The surface to be covered here is mostly loops, with short stretches of helix and strand at its edges. It offers a binder an exposed tryptophan, a cysteine, prolines and small hydrophobic residues, along with polar groups and open backbone. It belongs to a Redoxin family protein from Pseudomonadota, and the chain shown may be one domain of it. The binder is a nanobody. Every structure and outcome below is computed: the labels reflect how good an interface is predicted to be, and no experiment stands behind them.

Target sequence: MKYLNLAAITLAATFAAHTASADELAGWKDNTPQSLQSLKAPVRIVNLWATWCGPCRKEMPAMSKWYKAQKKGSVDMVGIALDTSDNIGNFLKQTPVSYPIWRYTGANSRNFMKSYGNNIGVLPFTVVEAPKCGYRQTITGEANEKSLTEAVKLAHSKCR
Starting nanobody sequence: DVQLVESGGGLVHPGGSLRLSCAASGRTSSTDKFGWFRQAPGKDREFVAAISRIGGKTYYADSVQGRFTISRDNDKNSVYLQMNSLKPEDTAVYYCAALVTLRFSGGLAAAFYWGRGTQVTVSS

Folding the sequences together gives this model.
Amino acid sequence: MKYLNLAAITLAATFAAHTASADELAGWKDNTPQSLQSLKAPVRIVNLWATWCGPCRKEMPAMSKWYKAQKKGSVDMVGIALDTSDNIGNFLKQTPVSYPIWRYTGANSRNFMKSYGNNIGVLPFTVVEAPKCGYRQTITGEANEKSLTEAVKLAHSKCR
Amino acid sequence: DVQLVESGGGLVHPGGSLRLSCAASGRTSSTDKFGWFRQAPGKDREFVAAISRIGGKTYYADSVQGRFTISRDNDKNSVYLQMNSLKPEDTAVYYCAALVTLRFSGGLAAAFYWGRGTQVTVSS
Repeated sequence: MKYLNLAAITLAATFAAHTASADELAGWKDNTPQSLQSLKAPVRIVNLWATWCGPCRKEMPAMSKWYKAQKKGSVDMVGIALDTSDNIGNFLKQTPVSYPIWRYTGANSRNFMKSYGNNIGVLPFTVVEAPKCGYRQTITGEANEKSLTEAVKLAHSKCR
Repeated sequence: DVQLVESGGGLVHPGGSLRLSCAASGRTSSTDKFGWFRQAPGKDREFVAAISRIGGKTYYADSVQGRFTISRDNDKNSVYLQMNSLKPEDTAVYYCAALVTLRFSGGLAAAFYWGRGTQVTVSS
């Protein structure tokens, strides 16, 4: 019976589909594919931003300082830009940050933002999660040291 | 609450020119920047050009730099995109956009208001 060949093709297609469709995220500079699953800390922060977003630019130095002060391994943070690599690079020359910067590479940034609960589509938009515990909180608009600390503390408390 | 209406799209041969217009109404005084984005089939909406409401500073995507010019008429609340040396790659729906800063529960955020879009087709 020739089903052995079909079973092998089906398995290969299944594996390719699972690896090919993750997040549509890349490192901003090198375009290396990225996945939120690589963030292993019990709490993670995803910050949606763009270089044209005034409030985004205003919050980022304070968020960078805040992230540098966190205990290693207690929280992971990533800024996901809805912008081009060139624009991101020009901005980061002026305003470097301490946390990783990725960019969205897909074709539907509105649906991408909606998948994080950003139904209005405004920036900045910050998601604080304890993913293994199914906990998620969002901050719409500028975050600061106080709001990030409070959100992360709450996320840790929900994941005991 | 900004409303935007685009006009001036159409069919043009490669190397040709078009001028897009955008009439803005509503709370236009709260707008930080006006701009143009475009969306080709199967692609995300991409930045083309912007102009600051205060000071008139202009911004362009690399792909249109030197070929497109954004301008604004404050008295008419209108934004224009002069498109020269058009290429087939410029074929898209062009959207007028207004970038405003609004307060939300966390703090200030940037939000876009969008027009309905106008089709630009560059074809032999």

Residues are counted straight along each chain, not by an antibody numbering scheme. On the target, the loop residues W52 and C53 lie near P55, at the start of a helix. A second patch runs through V122, L123 and P124, a third through T140, G141 and E142, and a fourth through A107, N108 and S109.

How does the starting design meet this surface? Mostly with CDR3. L99 and F112 pack against target W52, F104 against V122 and T140, L108 against P55 and E142, A109 against V122, and A110 against C53. The CDR3 backbone also hydrogen-bonds to T140, L123 and E142. From the framework, D44 bonds with A107 and S109. This is the first working design, and each variant is compared with the working design of its moment.

What does G106S do, adding a small hydroxyl side chain in CDR3?

Prediction: neutral. G106S is predicted to be neutral, so the working design stays as it is. G106 shares a backbone-to-backbone hydrogen bond with target T140. S106 instead uses its side chain to bond to the backbone of E142. The backbone of L108 gains a bond to E142, while G107 loses its bond with T140 and D44 loses one of its bonds to S109. Gains and losses probably offset each other.

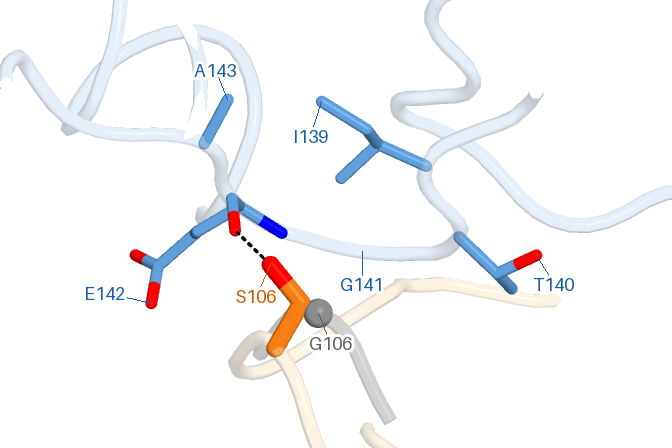
Close-up of G106S, with the old side chain in gray, the new one in orange and target residues I139, T140, G141, E142 and A143 in blue. Only one of the repeated predictions is pictured each time, with dashes for its possible hydrogen bonds; the text counts only contacts that most of the models share.

What if two CDR3 swaps arrive together, S105P + A109G?

Prediction: beneficial. The pair is predicted to be beneficial, and both swaps are carried into the working design. S105 only grazes target T140, and P105 has no lasting contact. A109 packs on V122, whereas G109 lightly touches P55, V122, L123, P124 and G141. F104 adds packing on G141 and the L108 backbone adds a bond to E142, though G106 and G107 lose their backbone bonds with T140. One possible reason is that glycine's small size lets the loop sit closer, but the two swaps cannot be credited separately.

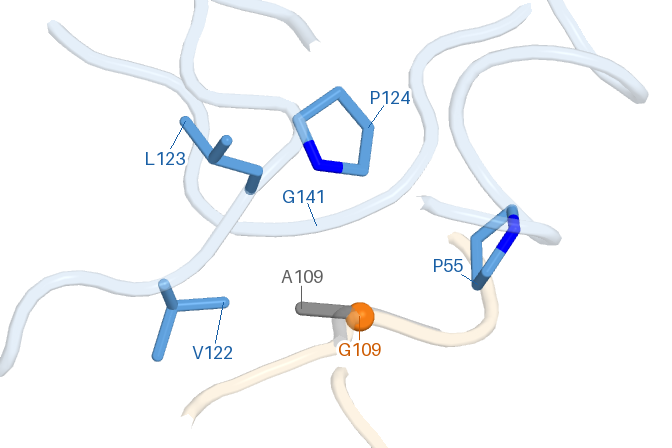
Close-up of A109G, with target residues P55, V122, L123, P124 and G141.

How does the design respond to F104Q + G106A, again in CDR3?

Prediction: strongly deleterious. This variant is predicted to be far worse than the working design, which is kept. F104 packs on target V122, T140 and G141, and G106 lies lightly against E142 and N144. With both swaps the model no longer settles on a reliable placement, so no new contacts can be read. Replacing an aromatic ring with a polar amide probably costs hydrophobic packing, but the share due to G106A is unknown.

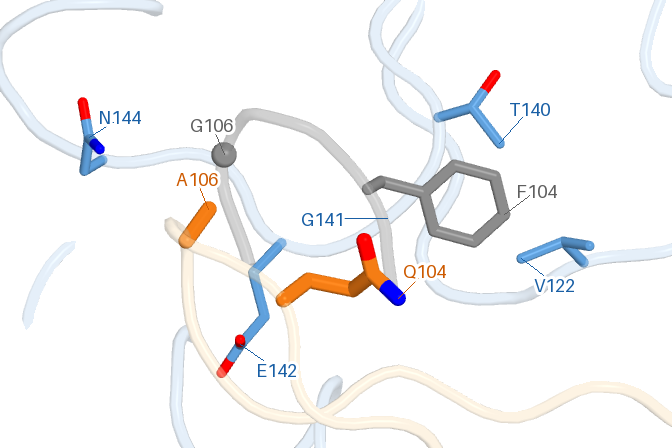
Close-up of F104Q + G106A, the variant laid onto the earlier design's pose, with target residues V122, T140, G141, E142 and N144.

Can position 108 in CDR3 take a larger, aromatic side chain, L108Y?

Prediction: neutral. L108Y is predicted to be neutral, and the working design does not change. L108 packs on target P55 and holds E142 through two backbone hydrogen bonds. Y108 does the same. The likely reading is that both side chains offer P55 a hydrophobic face while the backbone does the bonding.

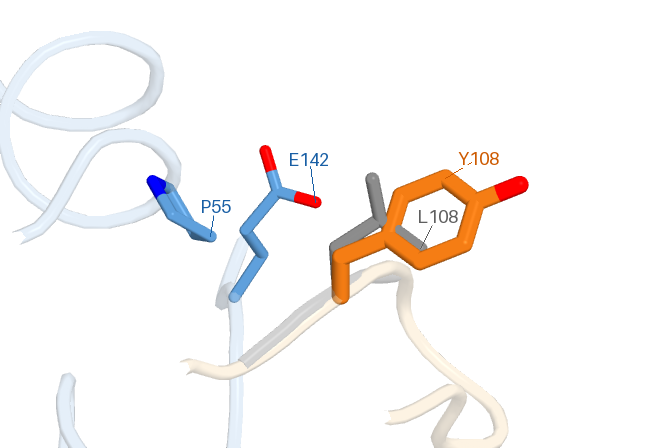
Close-up of L108Y, with target residues P55 and E142.

What if L108Y is joined by a swap in CDR1, K33S + L108Y?

Prediction: deleterious. The pair is predicted to be plainly worse, so neither swap is kept. K33 has no steady contact with the target, and S33 just brushes W52. The whole pose shifts: Y108 loses its packing on P55 and one bond to E142, A111 leaves V122, and D62 comes close to the like-charged D86. F37 and F47 do gain packing on W52, and R45 moves away from the like-charged R110. Since L108Y alone is neutral, the drop points to K33S or to the combination, perhaps through the lost packing and the new clash of charge.

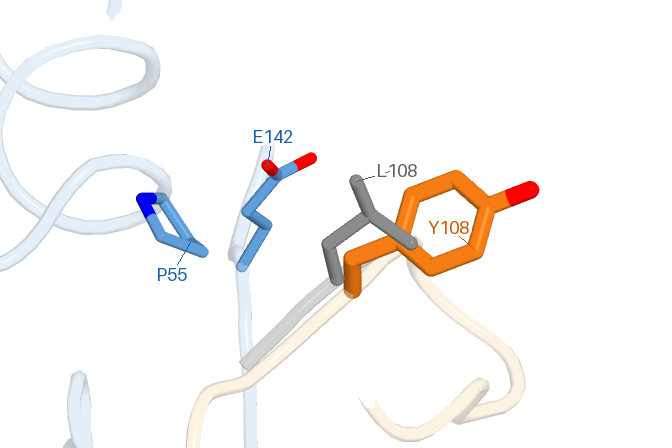
Close-up of L108Y in the variant K33S + L108Y, with target residues P55 and E142.

What follows from L99P + A110G, two swaps near opposite ends of CDR3?

Prediction: strongly deleterious. The variant is predicted to fall far below the working design, which stays. L99 packs on target W52; A110 packs on C53 and shares a backbone bond with L123. Afterwards there is no dependable pose from which to read contacts. Both swaps remove hydrophobic side-chain surface and change how freely the backbone can bend, a plausible cause, though the pair does not show which swap matters more.

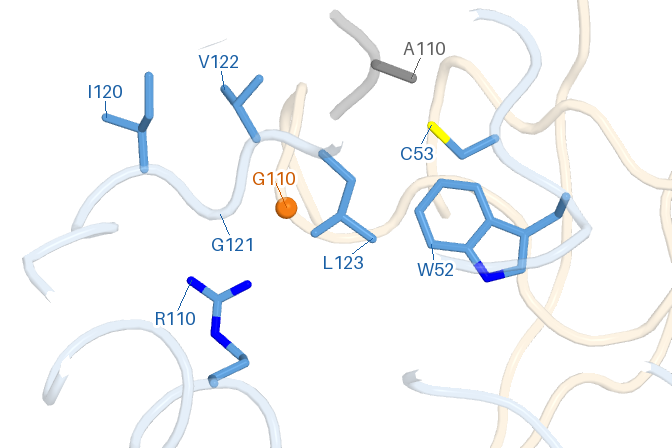
Close-up of A110G, the variant laid onto the earlier design's pose, with target residues W52, C53, R110, I120, G121, V122 and L123.

What becomes of the loop with G107H + L108P, two neighbors changed at once?

Prediction: strongly deleterious. This pair is predicted to be much worse, and the working design is retained. G107 only skims target E142, while L108 packs on P55 and bonds twice to E142 through its backbone. The modelled complex loses any trustworthy arrangement. Proline's rigid ring may fit poorly where the backbone itself does the bonding, but histidine's bulk arrives in the same variant.

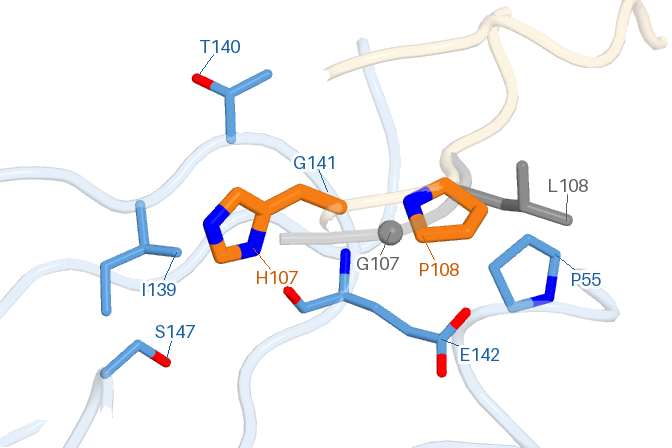
Close-up of G107H + L108P, with target residues P55, I139, T140, G141, E142 and S147.

How does CDR3 take two larger side chains, F104W + G109R?

Prediction: strongly deleterious. The variant is predicted to be far worse, so the working design carries on unchanged. F104 packs on target V122, T140 and G141; G109 makes light contact with P55, V122, L123, P124 and G141. No well-defined placement survives the pair. A long, charged arginine probably suits this close, largely nonpolar spot badly, and tryptophan may also be too large for its own, but the two effects are not separated.

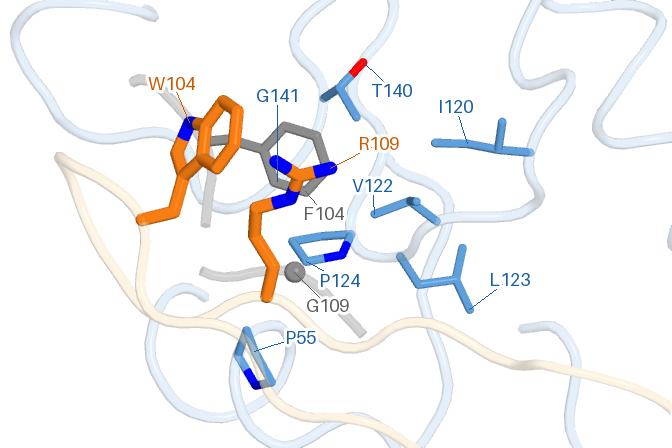
Close-up of F104W + G109R, the variant laid onto the earlier design's pose, with target residues P55, I120, V122, L123, P124, T140 and G141.

What does L99P + G107L do to the same loop?

Prediction: strongly deleterious. It is predicted to be a large step down, and neither swap is carried forward. L99 packs on target W52, and G107 sits lightly by E142. The model again offers no placement firm enough to interpret. Leucine is much bulkier than glycine and proline is more rigid than leucine; either could disturb the loop, and the result does not choose between them.

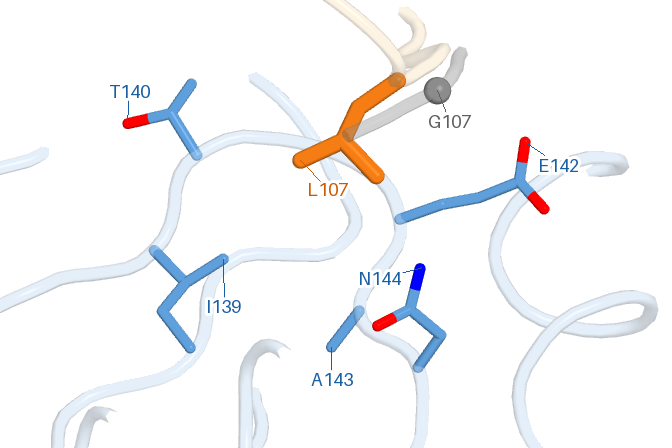
Close-up of G107L in the variant L99P + G107L, with target residues I139, T140, E142, A143 and N144.

What does a larger hydrophobic side chain do in CDR3 at A110I?

Prediction: beneficial. A110I is predicted to be beneficial and becomes part of the working design. A110 packs on target C53, while I110 packs on P55; the backbone bond with L123 remains. F37 and F47, both framework residues, now pack on W52, and the D62 backbone bonds to N87. A111 loses its packing on V122. The likely gain is extra hydrophobic surface against a nonpolar part of the target, and here a single swap can take the credit.

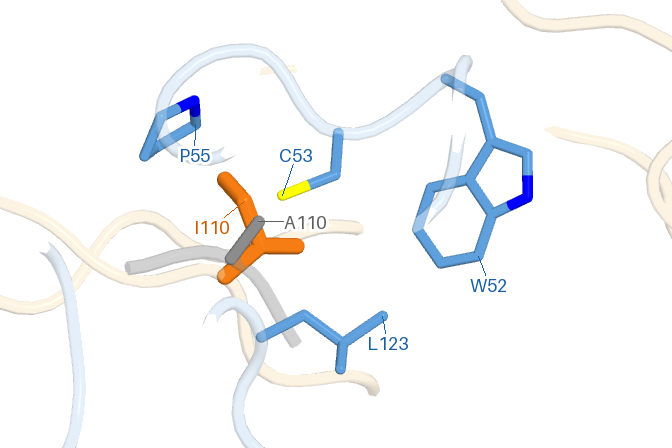
Close-up of A110I, with target residues W52, C53, P55 and L123.

What if position 110 returns to alanine beside a CDR2 swap, K57S + I110A?

Prediction: deleterious. The variant is predicted to be worse, and the working design keeps K57 and I110. Residue 57 has no steady contact with the target as lysine or as serine. I110 packs on P55, and A110 keeps only the backbone bond with L123. F104 also loses its packing on G141. Undoing A110I probably accounts for much of the drop, since alanine offers less hydrophobic surface, though a part for K57S is not ruled out.

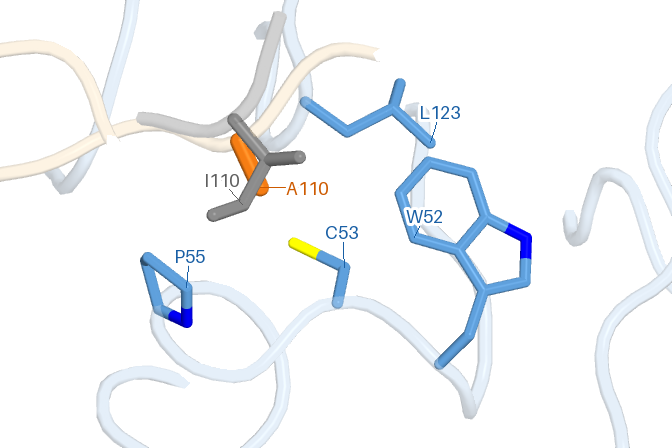
Close-up of I110A in the variant K57S + I110A, with target residues W52, C53, P55 and L123.

What does G107H do on its own?

Prediction: strongly deleterious. G107H is predicted to be far worse, so glycine stays in the working design. G107 scarcely meets target E142, yet H107 packs on G141 and E142, and its side chain bonds to the backbone of T140. The listed contacts therefore do not explain the result. The large side chain may force the loop into a poor shape, but that is only an inference. It also shows that G107H can be enough to cause a large drop without L108P beside it.

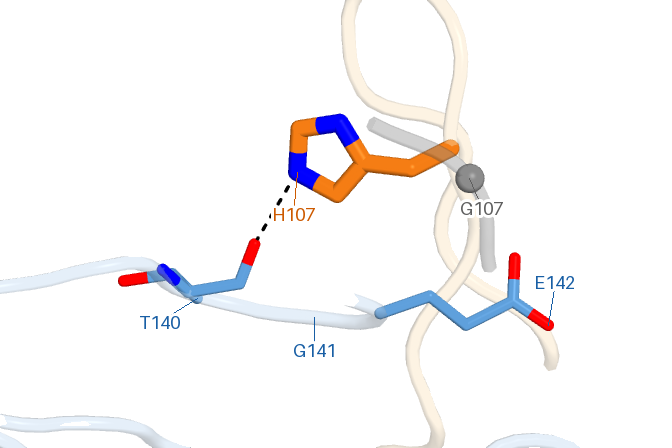
Close-up of G107H, with target residues T140, G141 and E142.

How does F34Y + I110A fare, one swap in CDR1 and one in CDR3?

Prediction: deleterious. The pair is predicted to be worse, and the working design stands. Neither F34 nor Y34 has a steady contact with the target. At 110, the packing on P55 disappears and the backbone bond with L123 remains. F37 and F47 lose W52; D44 trades packing on S109 for packing on N108 and a backbone bond with A107; A111 returns to V122. The smaller hydrophobic surface at 110 is again the likeliest cause, with F34Y's share unresolved.

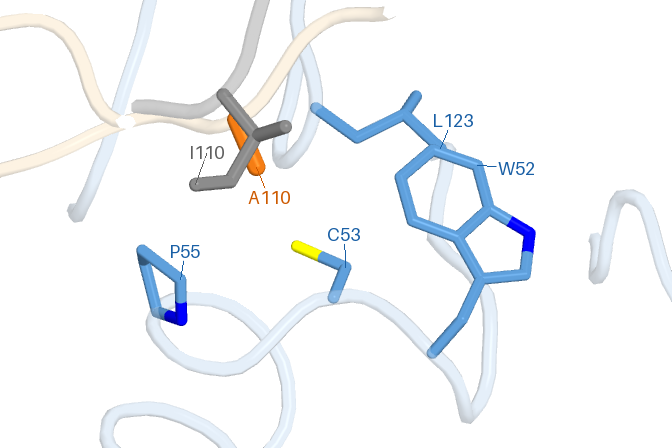
Close-up of I110A in the variant F34Y + I110A, with target residues W52, C53, P55 and L123.

What happens with G109W + I110D, a bulky ring beside an acidic group?

Prediction: strongly deleterious. This variant is predicted to be far worse, and both original residues are kept. G109 lies lightly across target P55, V122, L123, P124 and G141, and I110 packs on P55 while its backbone bonds with L123. The model finds no arrangement it can support. A negative charge is probably unwelcome where isoleucine packs, and tryptophan may be too big for glycine's place, but the two are tested only together.

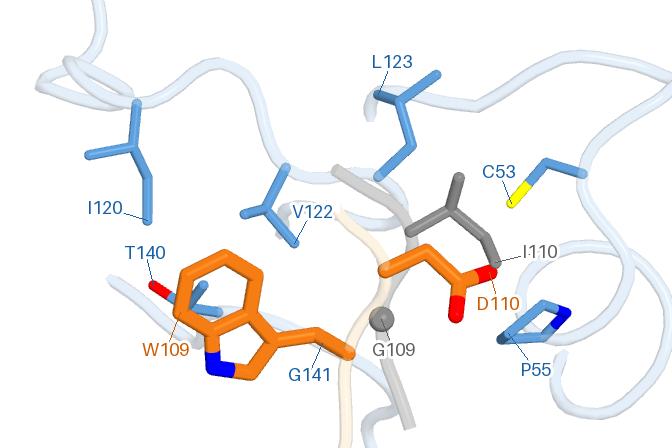
Close-up of G109W + I110D, the variant laid onto the earlier design's pose, with target residues C53, P55, I120, V122, L123, T140 and G141.

Can two hydrophobic CDR3 side chains become polar, as in L99E + I110S?

Prediction: neutral. The variant is predicted to be neutral, and the working design is not replaced. L99 packs on target W52; E99 only lightly touches W52, G54 and P55. S110 gives up the packing on P55 but keeps the backbone bond with L123. The contacts look thinner, so they do not explain why the prediction holds level. One swap may offset the other, but this pair cannot tell.

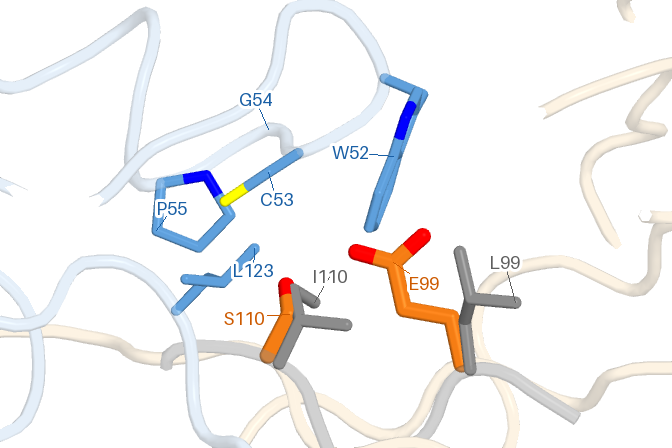
Close-up of L99E + I110S, with target residues W52, C53, G54, P55 and L123.

What if CDR3 changes more gently, with F104Y + G109A?

Prediction: neutral. The pair is predicted to be neutral, leaving the working design as it is. F104 packs on target V122, T140 and G141, and Y104 is left with T140 alone. A109, however, packs on V122 where G109 made only light contacts. Tyrosine keeps the aromatic ring and alanine is still small, which may be why the site accepts both.

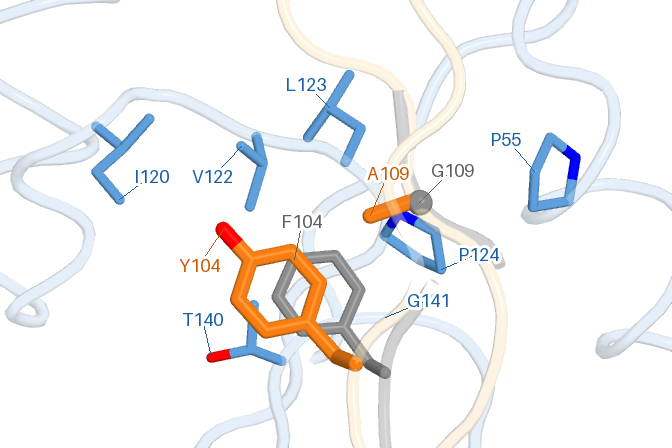
Close-up of F104Y + G109A, with target residues P55, I120, V122, L123, P124, T140 and G141.

What do two small polar residues do in CDR3, with F104T + G107N?

Prediction: strongly deleterious. The variant is predicted to be far worse, so F104 and G107 remain. F104's packing on target V122, T140 and G141 shrinks to a faint touch on T140. N107 packs on T140 and G141, and its side chain bonds to the backbone of T140. Those new contacts evidently do not rescue the design. Loss of the aromatic ring is a likely contributor, and a side chain at 107 may be another.

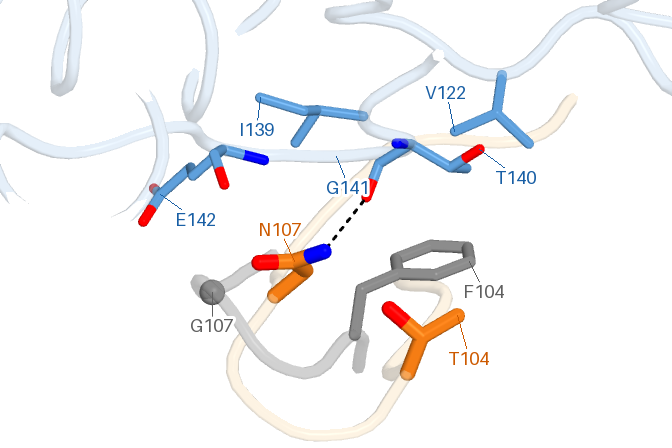
Close-up of F104T + G107N, with target residues V122, I139, T140, G141 and E142.

What does L99E + L108N do, exchanging two CDR3 leucines for more polar residues?

Prediction: beneficial. The pair is predicted to be beneficial, and both swaps enter the working design. L99 packs on target W52, which E99 only brushes. N108 keeps everything listed for L108: the packing on P55 and both backbone bonds with E142. Elsewhere, the Q39 side chain bonds to the backbone of A107, and I110 adds packing on W52 and C53. Those gains may outweigh the weaker contact at 99, but the credit belongs to the pair.

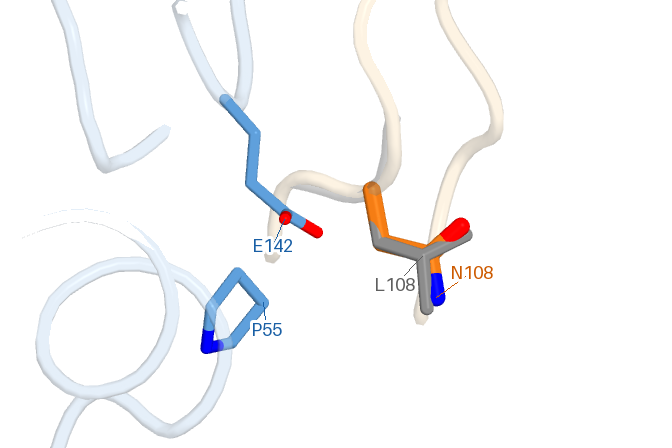
Close-up of L108N in the variant L99E + L108N, with target residues P55 and E142.

The last working design is also the best overall. It carries L99E, S105P, L108N, A109G and A110I, and is predicted to be far better than the starting design, with a confidently modelled interface.

Final nanobody sequence: DVQLVESGGGLVHPGGSLRLSCAASGRTSSTDKFGWFRQAPGKDREFVAAISRIGGKTYYADSVQGRFTISRDNDKNSVYLQMNSLKPEDTAVYYCAAEVTLRFPGGNGIAFYWGRGTQVTVSS

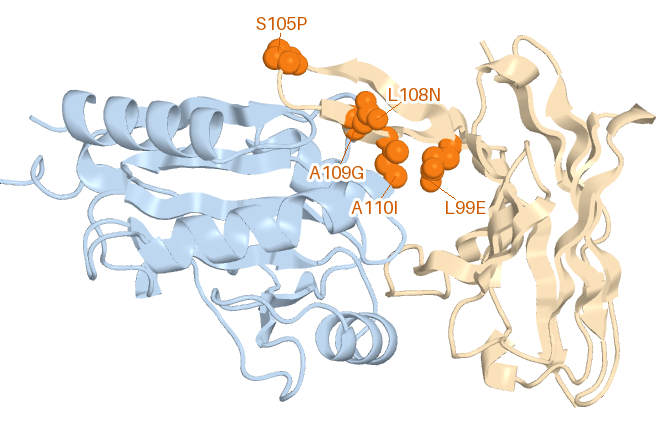
The whole final complex, with the target in pale blue, the binder in pale orange and the side chains that differ from the start shown as orange spheres.

So what does this target want from a binder, as far as the predictions go? Around W52, C53 and P55 they favor hydrophobic packing. Isoleucine at 110 is the clearest case: it improves on alanine as a single swap, and both variants that return to alanine are worse. Serine there is tolerated only in company with L99E, while glycine and aspartate appear only in failing pairs. F37, F47 and F112 also pack on W52 in the final model, though none of them is ever swapped.

At 104, facing V122, T140 and G141, the predictions favor an aromatic ring of moderate size. Phenylalanine serves, and tyrosine is tolerated beside G109A. Glutamine, threonine and tryptophan all sit in failing pairs, so the case against each is suggestive rather than settled.

At 107, the advice is to keep glycine. Histidine alone is strongly deleterious, and leucine and asparagine fail in pairs, even when new contacts form. At 109, small residues are favored: glycine and alanine are both accepted, while arginine and tryptophan occur only in failing pairs.

Position 108 seems to depend on its backbone bonds with E142 and its packing on P55. Leucine, tyrosine and asparagine can all provide these, but proline fails alongside G107H. Position 99 accepts leucine or glutamate, while proline there fails in both pairs that contain it. Serine at 106 is neutral, and proline at 105 is supported only together with A109G.

Away from CDR3, D44 is worth keeping for its polar contacts with A107 and S109, though no variant tests it. K33 may also deserve caution, since K33S accompanies a drop that L108Y alone does not cause. In short, the predictions favor hydrophobic packing near W52 and P55, an aromatic residue at 104, small residues at 107 and 109, and a CDR3 backbone left free to bond. They warn against bulk, charge or proline where the loop sits close to the target.